# Designing a nanobody against a Paenibacillus DUF4183 protein

The site on this DUF4183 domain-containing protein from Paenibacillus poses a mixed chemical problem. An acidic loop with exposed backbone lies beside a surface where lysine and arginine mingle with small nonpolar residues, so a binder must accommodate opposite charges while satisfying the polar groups it buries.

Target sequence: MGRKRACTIRRVRTIEIRPKVKRYFYITPTNIELTEDGYVISPKQCMNDRGNAAESFCNFGKAGYFNLYINGVMQGGSLYKVNSRRLALTATGQTIYEGTPIILESIGFYLVKKK

Starting nanobody: QVQLVESGGGPVEAGGSLRLSCAASGRDLDLLIIAWFRQAPGKEREFLSVLNLFSGRISIADSVKGRFTMSRDPAKITVYLQMNGLKPEDTAVYYCAAGFPNGNVPYDDLSRYDDWGQGTQVTVSS

Structure prediction before any mutation:
């Protein structure tokens, strides 16, 4: 017997779903104390994928989501908040040592109509 | 840029109570810390309390702990300072101030705060 075939985009030639990913890289210039108060990072403190200072954090809204990595470790969603102007880290009681990479990844999806 | 407006000051008898309000408007309000300071005539601005709107955490200066409490209206960006057991030495202009979280700078450092209200006078008579 046959397995049930999934309906795929290739069977509907008029619409494709494509991902879009934006990355922002912040190398901490000093120790960051996440004591009783968090810490806020701006886009201008970050480098984008092209190696330039970022002007904003791209927010794909309901069509997307964020990942945050501190020293390569993915952070739970409750530990930070993002908008186009700010990345806010919560007060965890930890110290982020100078030279630590902090990476914000913004992921979105969009539709492309084919001929 | 955040705009702050204090209200609720005025004359009060020693032992009395007042509730000050700080209404915030602007952008990124949910990421702010909002603090209360006061300045008595001839004195420096004194840190009283701070609320982190993102985390909900409150810190209160030891000098007023037990007499002053801080709260917020969850439906609005309005922050309150409840002052009980008022004494003549509490007479001052009370300011609210706003800034973004920065764990590297103490709360009583005025450089933490980008925006300040105009102040409201509290006068405690004996």
């Amino acid at each position: 017997m046959g397995r049930k075939r999934a309906c795929t985009i290739r069977r509907v030639r008029t619409i494709e779903i494509r991902p879009k990913v934006k990355r922002y890289f912040y190398i901490t210039p000093t120790n960051i104390e996440l004591t009783e108060d968090g810490y806020v990072i701006s886009p201008k403190q970050c480098m984008n994928d092209r190696g330039n200072a970022a002007e904003s954090f791209c927010n794909f809204g309901k069509a997307g989501y964020f990942n945050l990595y501190i020293n390569g470790v993915m952070q739970g969603g409750s530990l930070y908040k993002v908008n186009s102007r700010r990345l806010a880290l919560t007060a965890t009681g930890q110290t982020i040592y100078e030279g630590t990479p902090i990476i914000l990844e913004s992921i979105g999806f969009y539709l492309v109509k084919k001929k | 840029q955040v705009q702050l407006v204090e209200s609720g000051g005025g004359p009060v008898e020693a032992g009395g109570s007042l509730r000050l309000s700080c209404a915030a408007s602007g952008r990124d309000l949910d990421l702010l810390i909002i603090a209360w300071f006061r300045q008595a005539p001839g004195k420096e601005r004194e840190f009283l309390s701070v609320l982190n709107l993102f985390s909900g955490r409150i810190s209160i200066a030891d000098s007023v702990k037990g007499r002053f409490t801080m709260s917020r209206d969850p439906a609005k960006i309005t922050v309150y300072l409840q002052m009980n057991g008022l004494k003549p030495e509490d007479t001052a202009v009370y300011y609210c101030a706003a800034g973004f979280p920065n764990g590297n700078v103490p709360y009583d450092d005025l450089s933490r705060y980008d925006d300040w209200g105009q102040g409201t006078q509290v006068t405690v008579s004996s």

Numbering is sequential along each chain and follows no antibody scheme. Initially, the binder's CDR1 faces target K81, N83, R85 and R86, CDR2 reaches target A88 and T90, and CDR3 follows the target from N31 to V40. All structures and outcomes here come from comparing computed models, and none is measured. Each round modifies the parent, the best design so far.

## Round 1: F100->N/P101->R

Swapped into the parent, F100->N/P101->R is predicted to impair binding severely. Binder F100 rests against target V40 and R86, while P101 covers target G38 and V40 and shares a backbone hydrogen bond with V40. The variant has no reliable pose, perhaps because polar side chains cover the valine poorly.

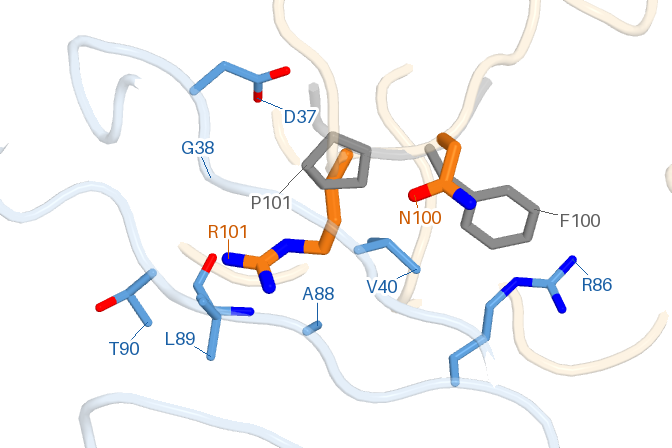
F100->N/P101->R overlaid on the parent's pose near target G38, V40 and R86, with old side chains gray, new ones orange and target residues blue. Only one of the repeated predictions is pictured each time, with dashes for its possible hydrogen bonds; the text goes by what most predictions agree on, which may be fewer bonds.

## Round 2: N104->S/Y107->A

Swapping in N104->S/Y107->A is expected to leave a much weaker binder. Binder N104 hydrogen-bonds to the backbone of target N31 and E33, and Y107 bonds to that of target E36 while leaning on D37. The shorter replacements probably cannot reach as far, though their placement is uncertain.

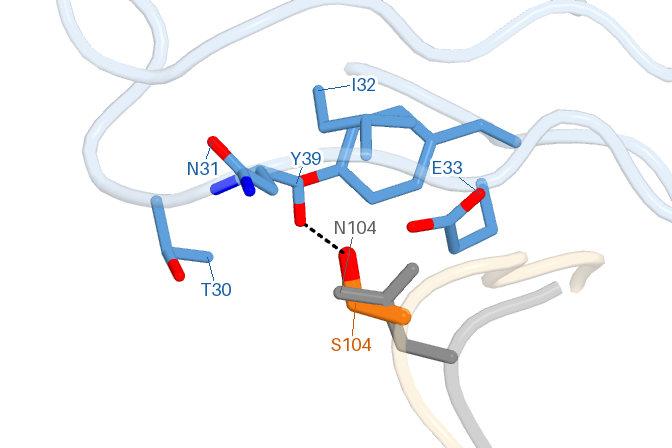
N104->S beside target N31, I32 and E33.

## Round 3: D30->N/F54->L/F100->L/R112->T

The D30->N/F54->L/F100->L/R112->T variant is predicted to bind far less avidly than the parent. It removes the charges pairing binder D30 with target K81 and binder R112 with target D37, along with the rings lying over target A88 and V40. No dependable pose emerges, and no single replacement can be blamed.

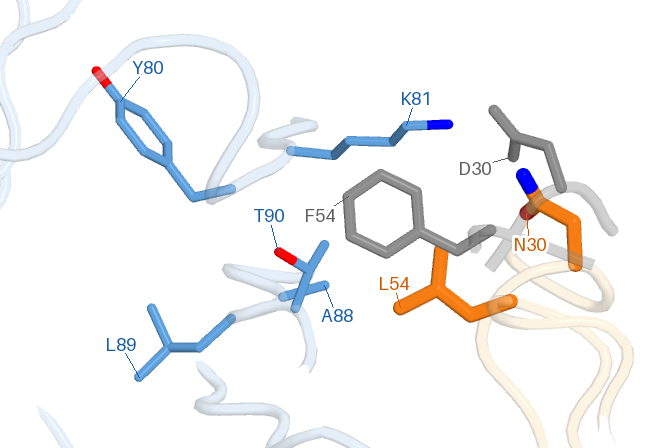
F54->L and D30->N near target Y80, K81, A88 and T90.

## Round 4: R27->V/D30->N/F54->T/F100->I

After R27->V/D30->N/F54->T/F100->I, the binder shows a large loss in computed affinity. Removing binder R27 should ease repulsion from target R85, but the salt bridge to target K81 and the rings of binder F54 and F100 go too. Those losses plausibly outweigh any relief, although the new contacts cannot be established.

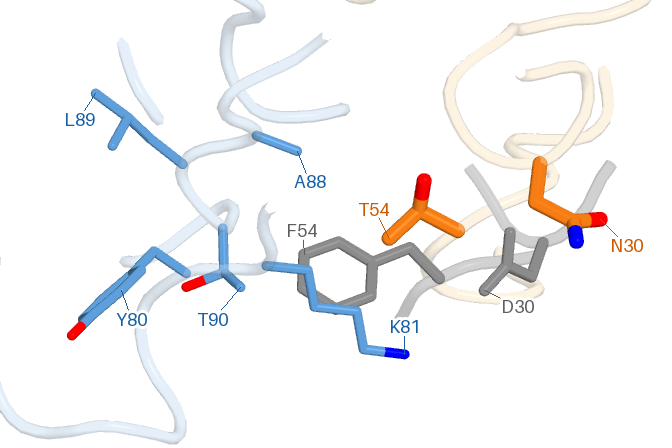
F54->T and D30->N near target K81, A88 and T90.

## Round 5: R27->Y/L31->N/F54->H/Y107->H

R27->Y/L31->N/F54->H/Y107->H pushes predicted binding sharply downward. Binder L31 and F54 both lie against target K81, and more polar replacements may suit its hydrocarbon stem poorly. With the binder's partners for target R85 and E36 also changed, and no settled pose, that explanation is tentative.

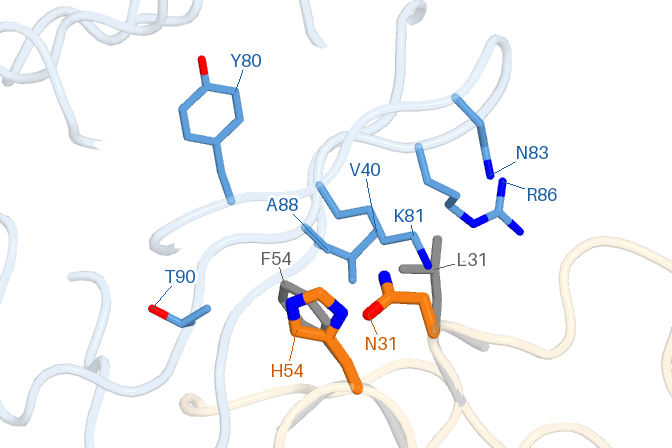
F54->H and L31->N overlaid on the parent's pose near target K81, R86 and A88.

## Round 6: I33->F/N104->Y

I33->F/N104->Y greatly weakens modelled binding. Binder I33 only grazes target D37, whereas N104 bonds to the target backbone at N31 and E33. The variant cannot be placed reliably; the bulky rings may crowd the loop, and tyrosine may fail to reproduce the amide's hydrogen bonds.

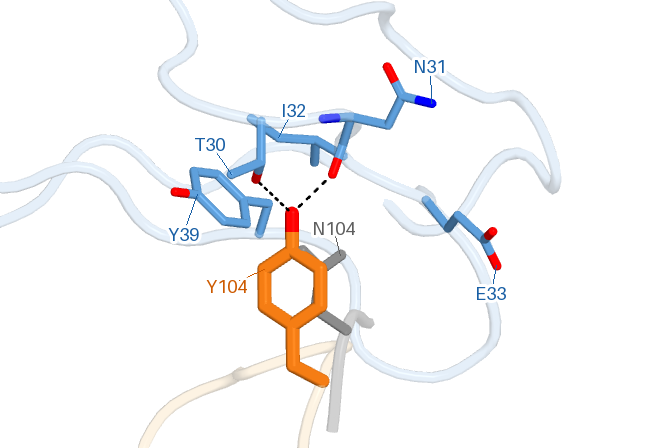
N104->Y beside target N31, E33 and Y39.

## Round 7: D28->T/N52->S/G103->T/R112->N

Introduced into the parent, D28->T/N52->S/G103->T/R112->N badly impairs predicted binding. Binder D28 and R112 lose the charges that pair with target R85 and D37, respectively, and binder N52, another partner of D37, is shortened. Threonine also adds a branch where binder G103 bonds backbone to backbone with target G38. Lost attraction or crowding could explain why no clear pose results.

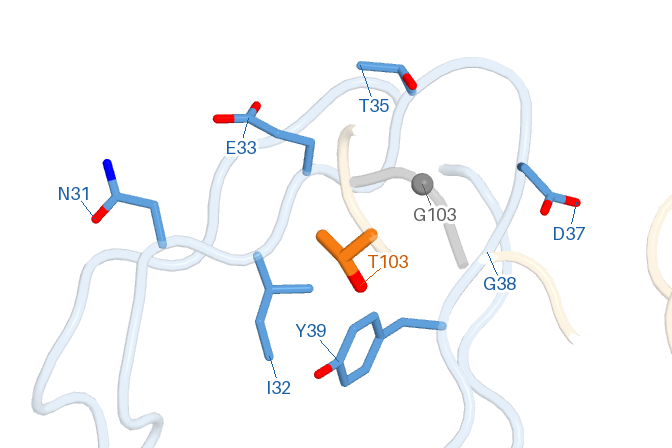
G103->T overlaid on the parent's pose near target D37, G38 and Y39.

## Round 8: P101->H/G103->R

Swapping in P101->H/G103->R is expected to make the nanobody a far weaker binder. The parent's P101 and G103 form backbone hydrogen bonds with target V40 and G38. The variant's arrangement is unresolved, but such a close approach probably depends on the compactness and backbone shapes of proline and glycine.

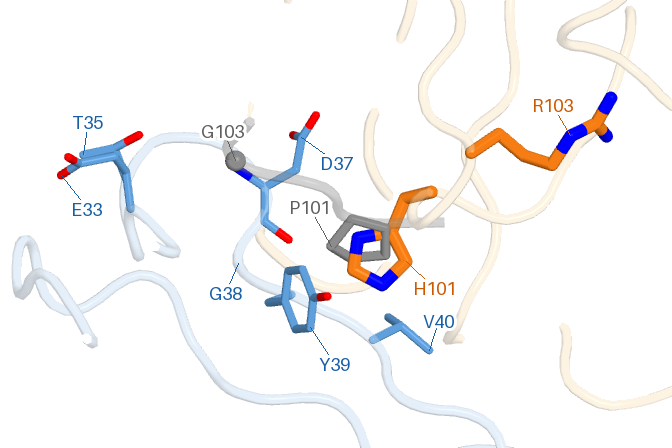
P101->H/G103->R beside target G38, Y39 and V40.

## Round 9: L31->F

The L31->F variant is predicted to bind more avidly than the parent. Leucine touches target K81 and R86; phenylalanine keeps these and extends to V82, N83 and A88. Its broad ring appears to fill the space between the long basic side chains more completely. This variant becomes the parent.

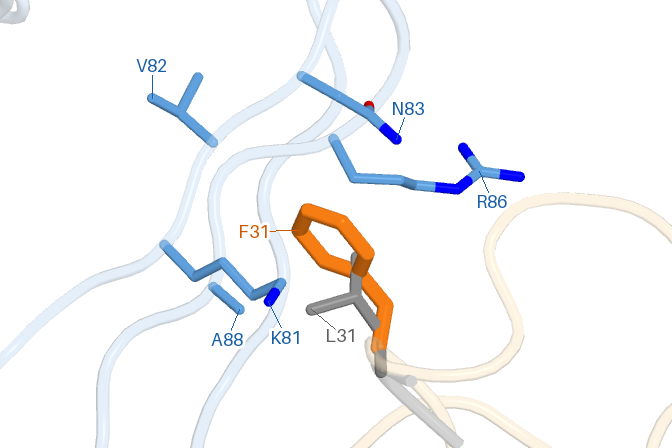
L31->F among target K81, V82, N83, R86 and A88.

## Round 10: F54->Y/F100->N

After F54->Y/F100->N, computed affinity falls far below the parent's. Binder Y54 keeps target K81, A88 and T90 but loses Y80, and N100 trades packing against target V40 and R86 for a hydrogen bond to R86. Binder N52 and P101 gain contacts with target D37, but target G38 loses its packing with P101 and its backbone bond with binder N102. Uncovering V40 may unsettle CDR3, though neither replacement is isolated.

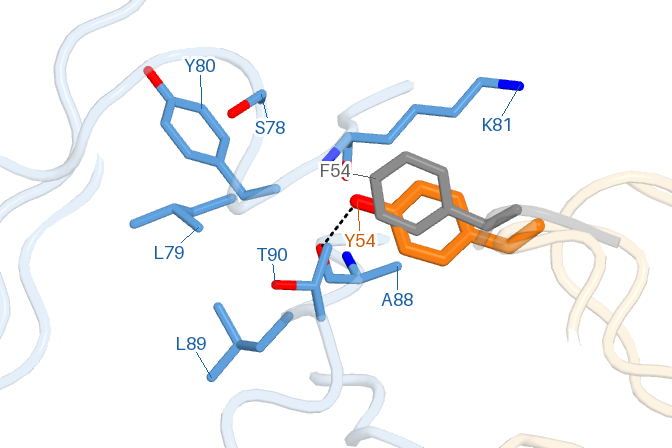
F54->Y near target Y80, K81, A88 and T90.

## Round 11: F31->Y/P101->L/N104->Q/Y107->L

F31->Y/P101->L/N104->Q/Y107->L drives modelled binding steeply downward. It adds a hydroxyl to the ring beside target K81, removes the proline over target V40, and alters the side chains bonding to the target backbone at N31, E33 and E36. Without a trustworthy pose, the cause remains open.

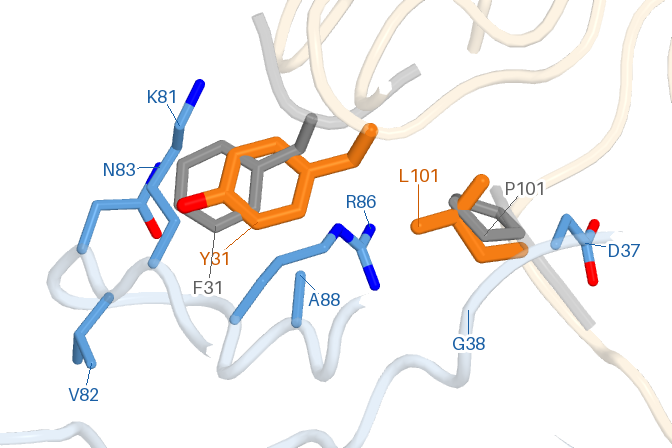
F31->Y and P101->L with target G38, K81, N83 and R86.

## Round 12: F31->L/F54->R

F31->L/F54->R is predicted to weaken binding greatly. Reverting binder position 31 gives up the ring that reaches target V82, N83 and A88, yet the starting design docks with leucine there and this variant finds no convincing pose. That points to binder R54, which may be repelled by target K81 where phenylalanine packs.

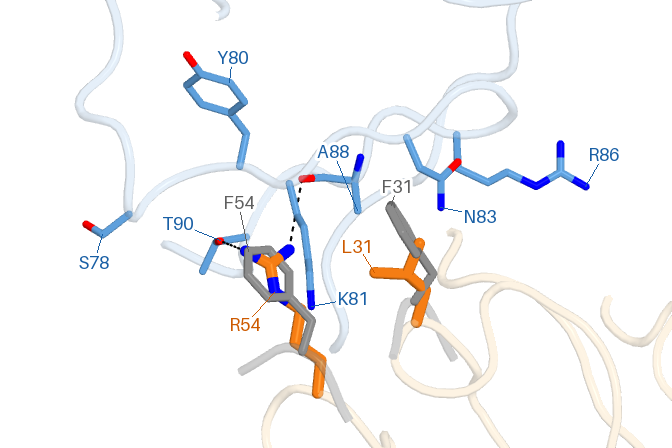
F31->L/F54->R near target K81, R86 and A88.

## Round 13: F54->L/S55->D/G99->A/Y107->F

Swapped into the parent, F54->L/S55->D/G99->A/Y107->F boosts predicted binding by a large margin. Binder L54 retains only target K81, D55 now brushes target T90 and A91, and binder R57 settles against A91. Binder F107 lacks the hydrogen bond to target E36 but lies against E36 and D37. Like the glycine before it, binder A99 makes no lasting contact, though it might stiffen CDR3. The contacts do not readily explain so large a gain, and all four replacements carry forward together.

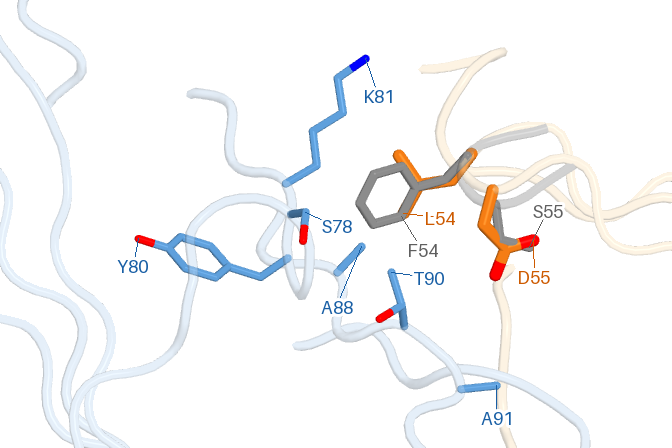
F54->L and S55->D near target K81, T90 and A91.

## Round 14: N102->I

Swapping in N102->I is expected to leave a much weaker binder. Isoleucine keeps the backbone hydrogen bond to target D37 but loses the one to G38 and the packing against Y39. New contacts from binder L54 to target T90 and binder G103 to target D37 do not compensate. Branching near the backbone may distort the pairing.

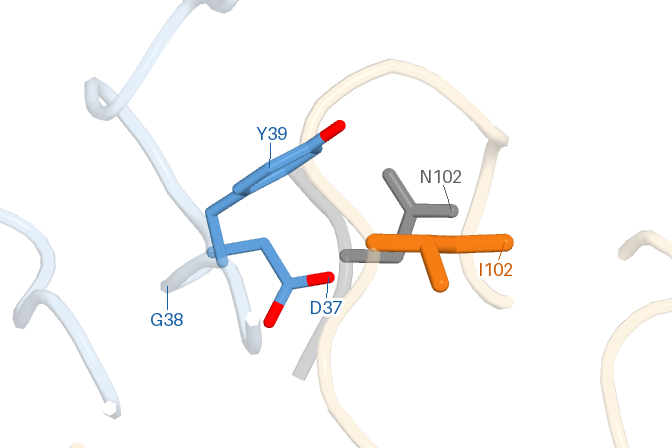
N102->I beside target D37, G38 and Y39.

## Round 15: F31->G/F100->R/N102->R/F107->Y

The F31->G/F100->R/N102->R/F107->Y variant is modelled as binding far less avidly than the parent. It strips away the binder rings flanking target R86, adds positive charge nearby, replaces the asparagine against target Y39 and restores the hydroxyl near target E36. Lost packing and repulsion are plausible causes, but no credible pose confirms them.

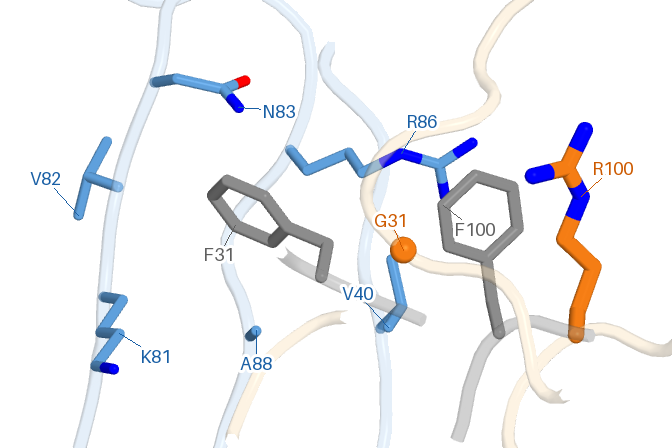
F31->G and F100->R near target V40, K81 and R86.

## Round 16: N102->Q

After N102->Q, the binder shows a loss in predicted affinity. Glutamine preserves the backbone bonds to target D37 and G38, and binder G103 gains one to D37, but contact with target Y39 disappears. Isoleucine loses that contact too, suggesting that asparagine's fit matters; keeping the G38 bond may explain glutamine's milder penalty.

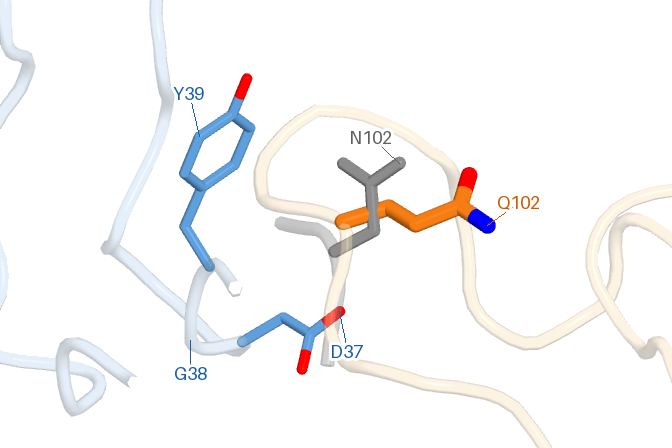
N102->Q beside target D37, G38 and Y39.

## Round 17: D28->E/N52->S

D28->E/N52->S pushes computed binding upward. Like the parent's D28, E28 hydrogen-bonds to target N83 and forms salt bridges with R85 and R86, but its longer chain also lies along those arginines. Binder S52 gives up a marginal contact with target D37. Elsewhere, binder L54 gains target A88 and T90, binder D55 settles on T90, and binder P101 loses its backbone bond to target V40. Glutamate's reach may explain the gain, but the replacements are not separated, and both enter the parent.

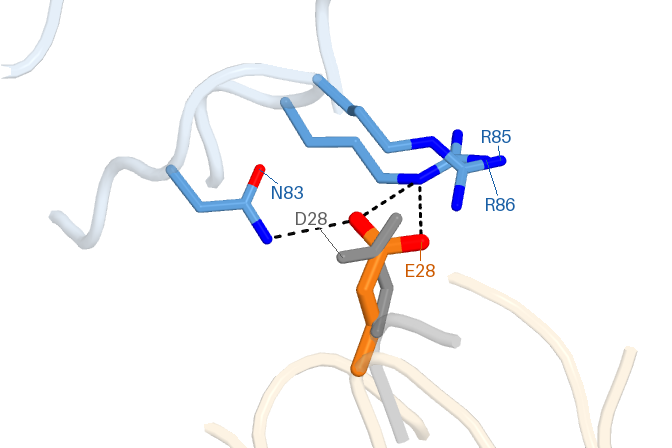
D28->E beside target N83, R85 and R86.

## Round 18: D55->H

D55->H greatly weakens predicted binding. Aspartate rests on target T90 and hydrogen-bonds to the backbone of A91, whereas histidine merely leans on A91. Binder P101 regains its bond to target V40, yet this apparently cannot make up for the small carboxylate's fit. The parent keeps D55.

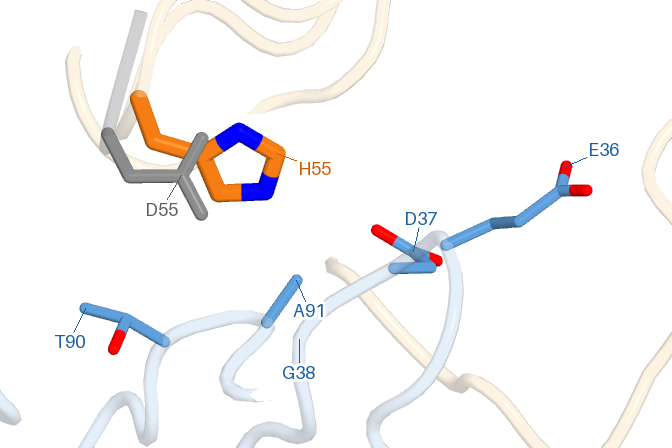
D55->H near target D37, T90 and A91.

## The resulting design: D28->E/L31->F/N52->S/F54->L/S55->D/G99->A/Y107->F

The best design comes from round 17 and includes the replacements from rounds 9 and 13. Its interface is modelled with confidence, and it is predicted to bind far better than the starting nanobody.

Final sequence: QVQLVESGGGPVEAGGSLRLSCAASGRELDFLIIAWFRQAPGKEREFLSVLSLLDGRISIADSVKGRFTMSRDPAKITVYLQMNGLKPEDTAVYYCAAAFPNGNVPFDDLSRYDDWGQGTQVTVSS

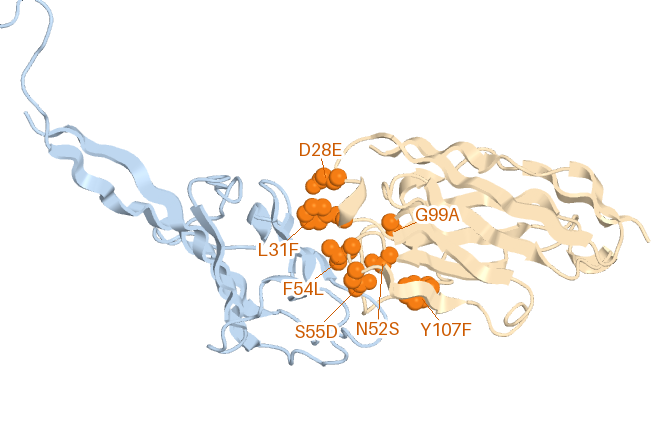
The whole final complex, with the target pale blue, the binder pale orange and side chains that differ from the start as orange spheres.

## What this target wants

On the target's basic surface, the predictions favor nonpolar cover bordered by acids. Binder F31 outperforms leucine between target K81 and R86, while binder E28 and D30 pair with the surrounding positive charges. Binder position 54 accommodates phenylalanine or leucine, and aspartate is strongly preferred to histidine at binder position 55, beside target T90 and A91.

Along the acidic loop, the predictions favor preserving the binder's F100 to N104 segment: a ring over target V40, compact P101 and G103 at the closest approach, and asparagines at 102 and 104. Binder F107 and R112 supply an aromatic face and a positive charge to target D37. Within CDR3, only N102 is tested alone, so the other preferences rest on contacts and combined replacements.

The changes to avoid are longer or branched side chains at binder position 102, added bulk at 101 or 103, polar residues at 100, arginine facing the target's basic residues, and removal of several established contacts at once.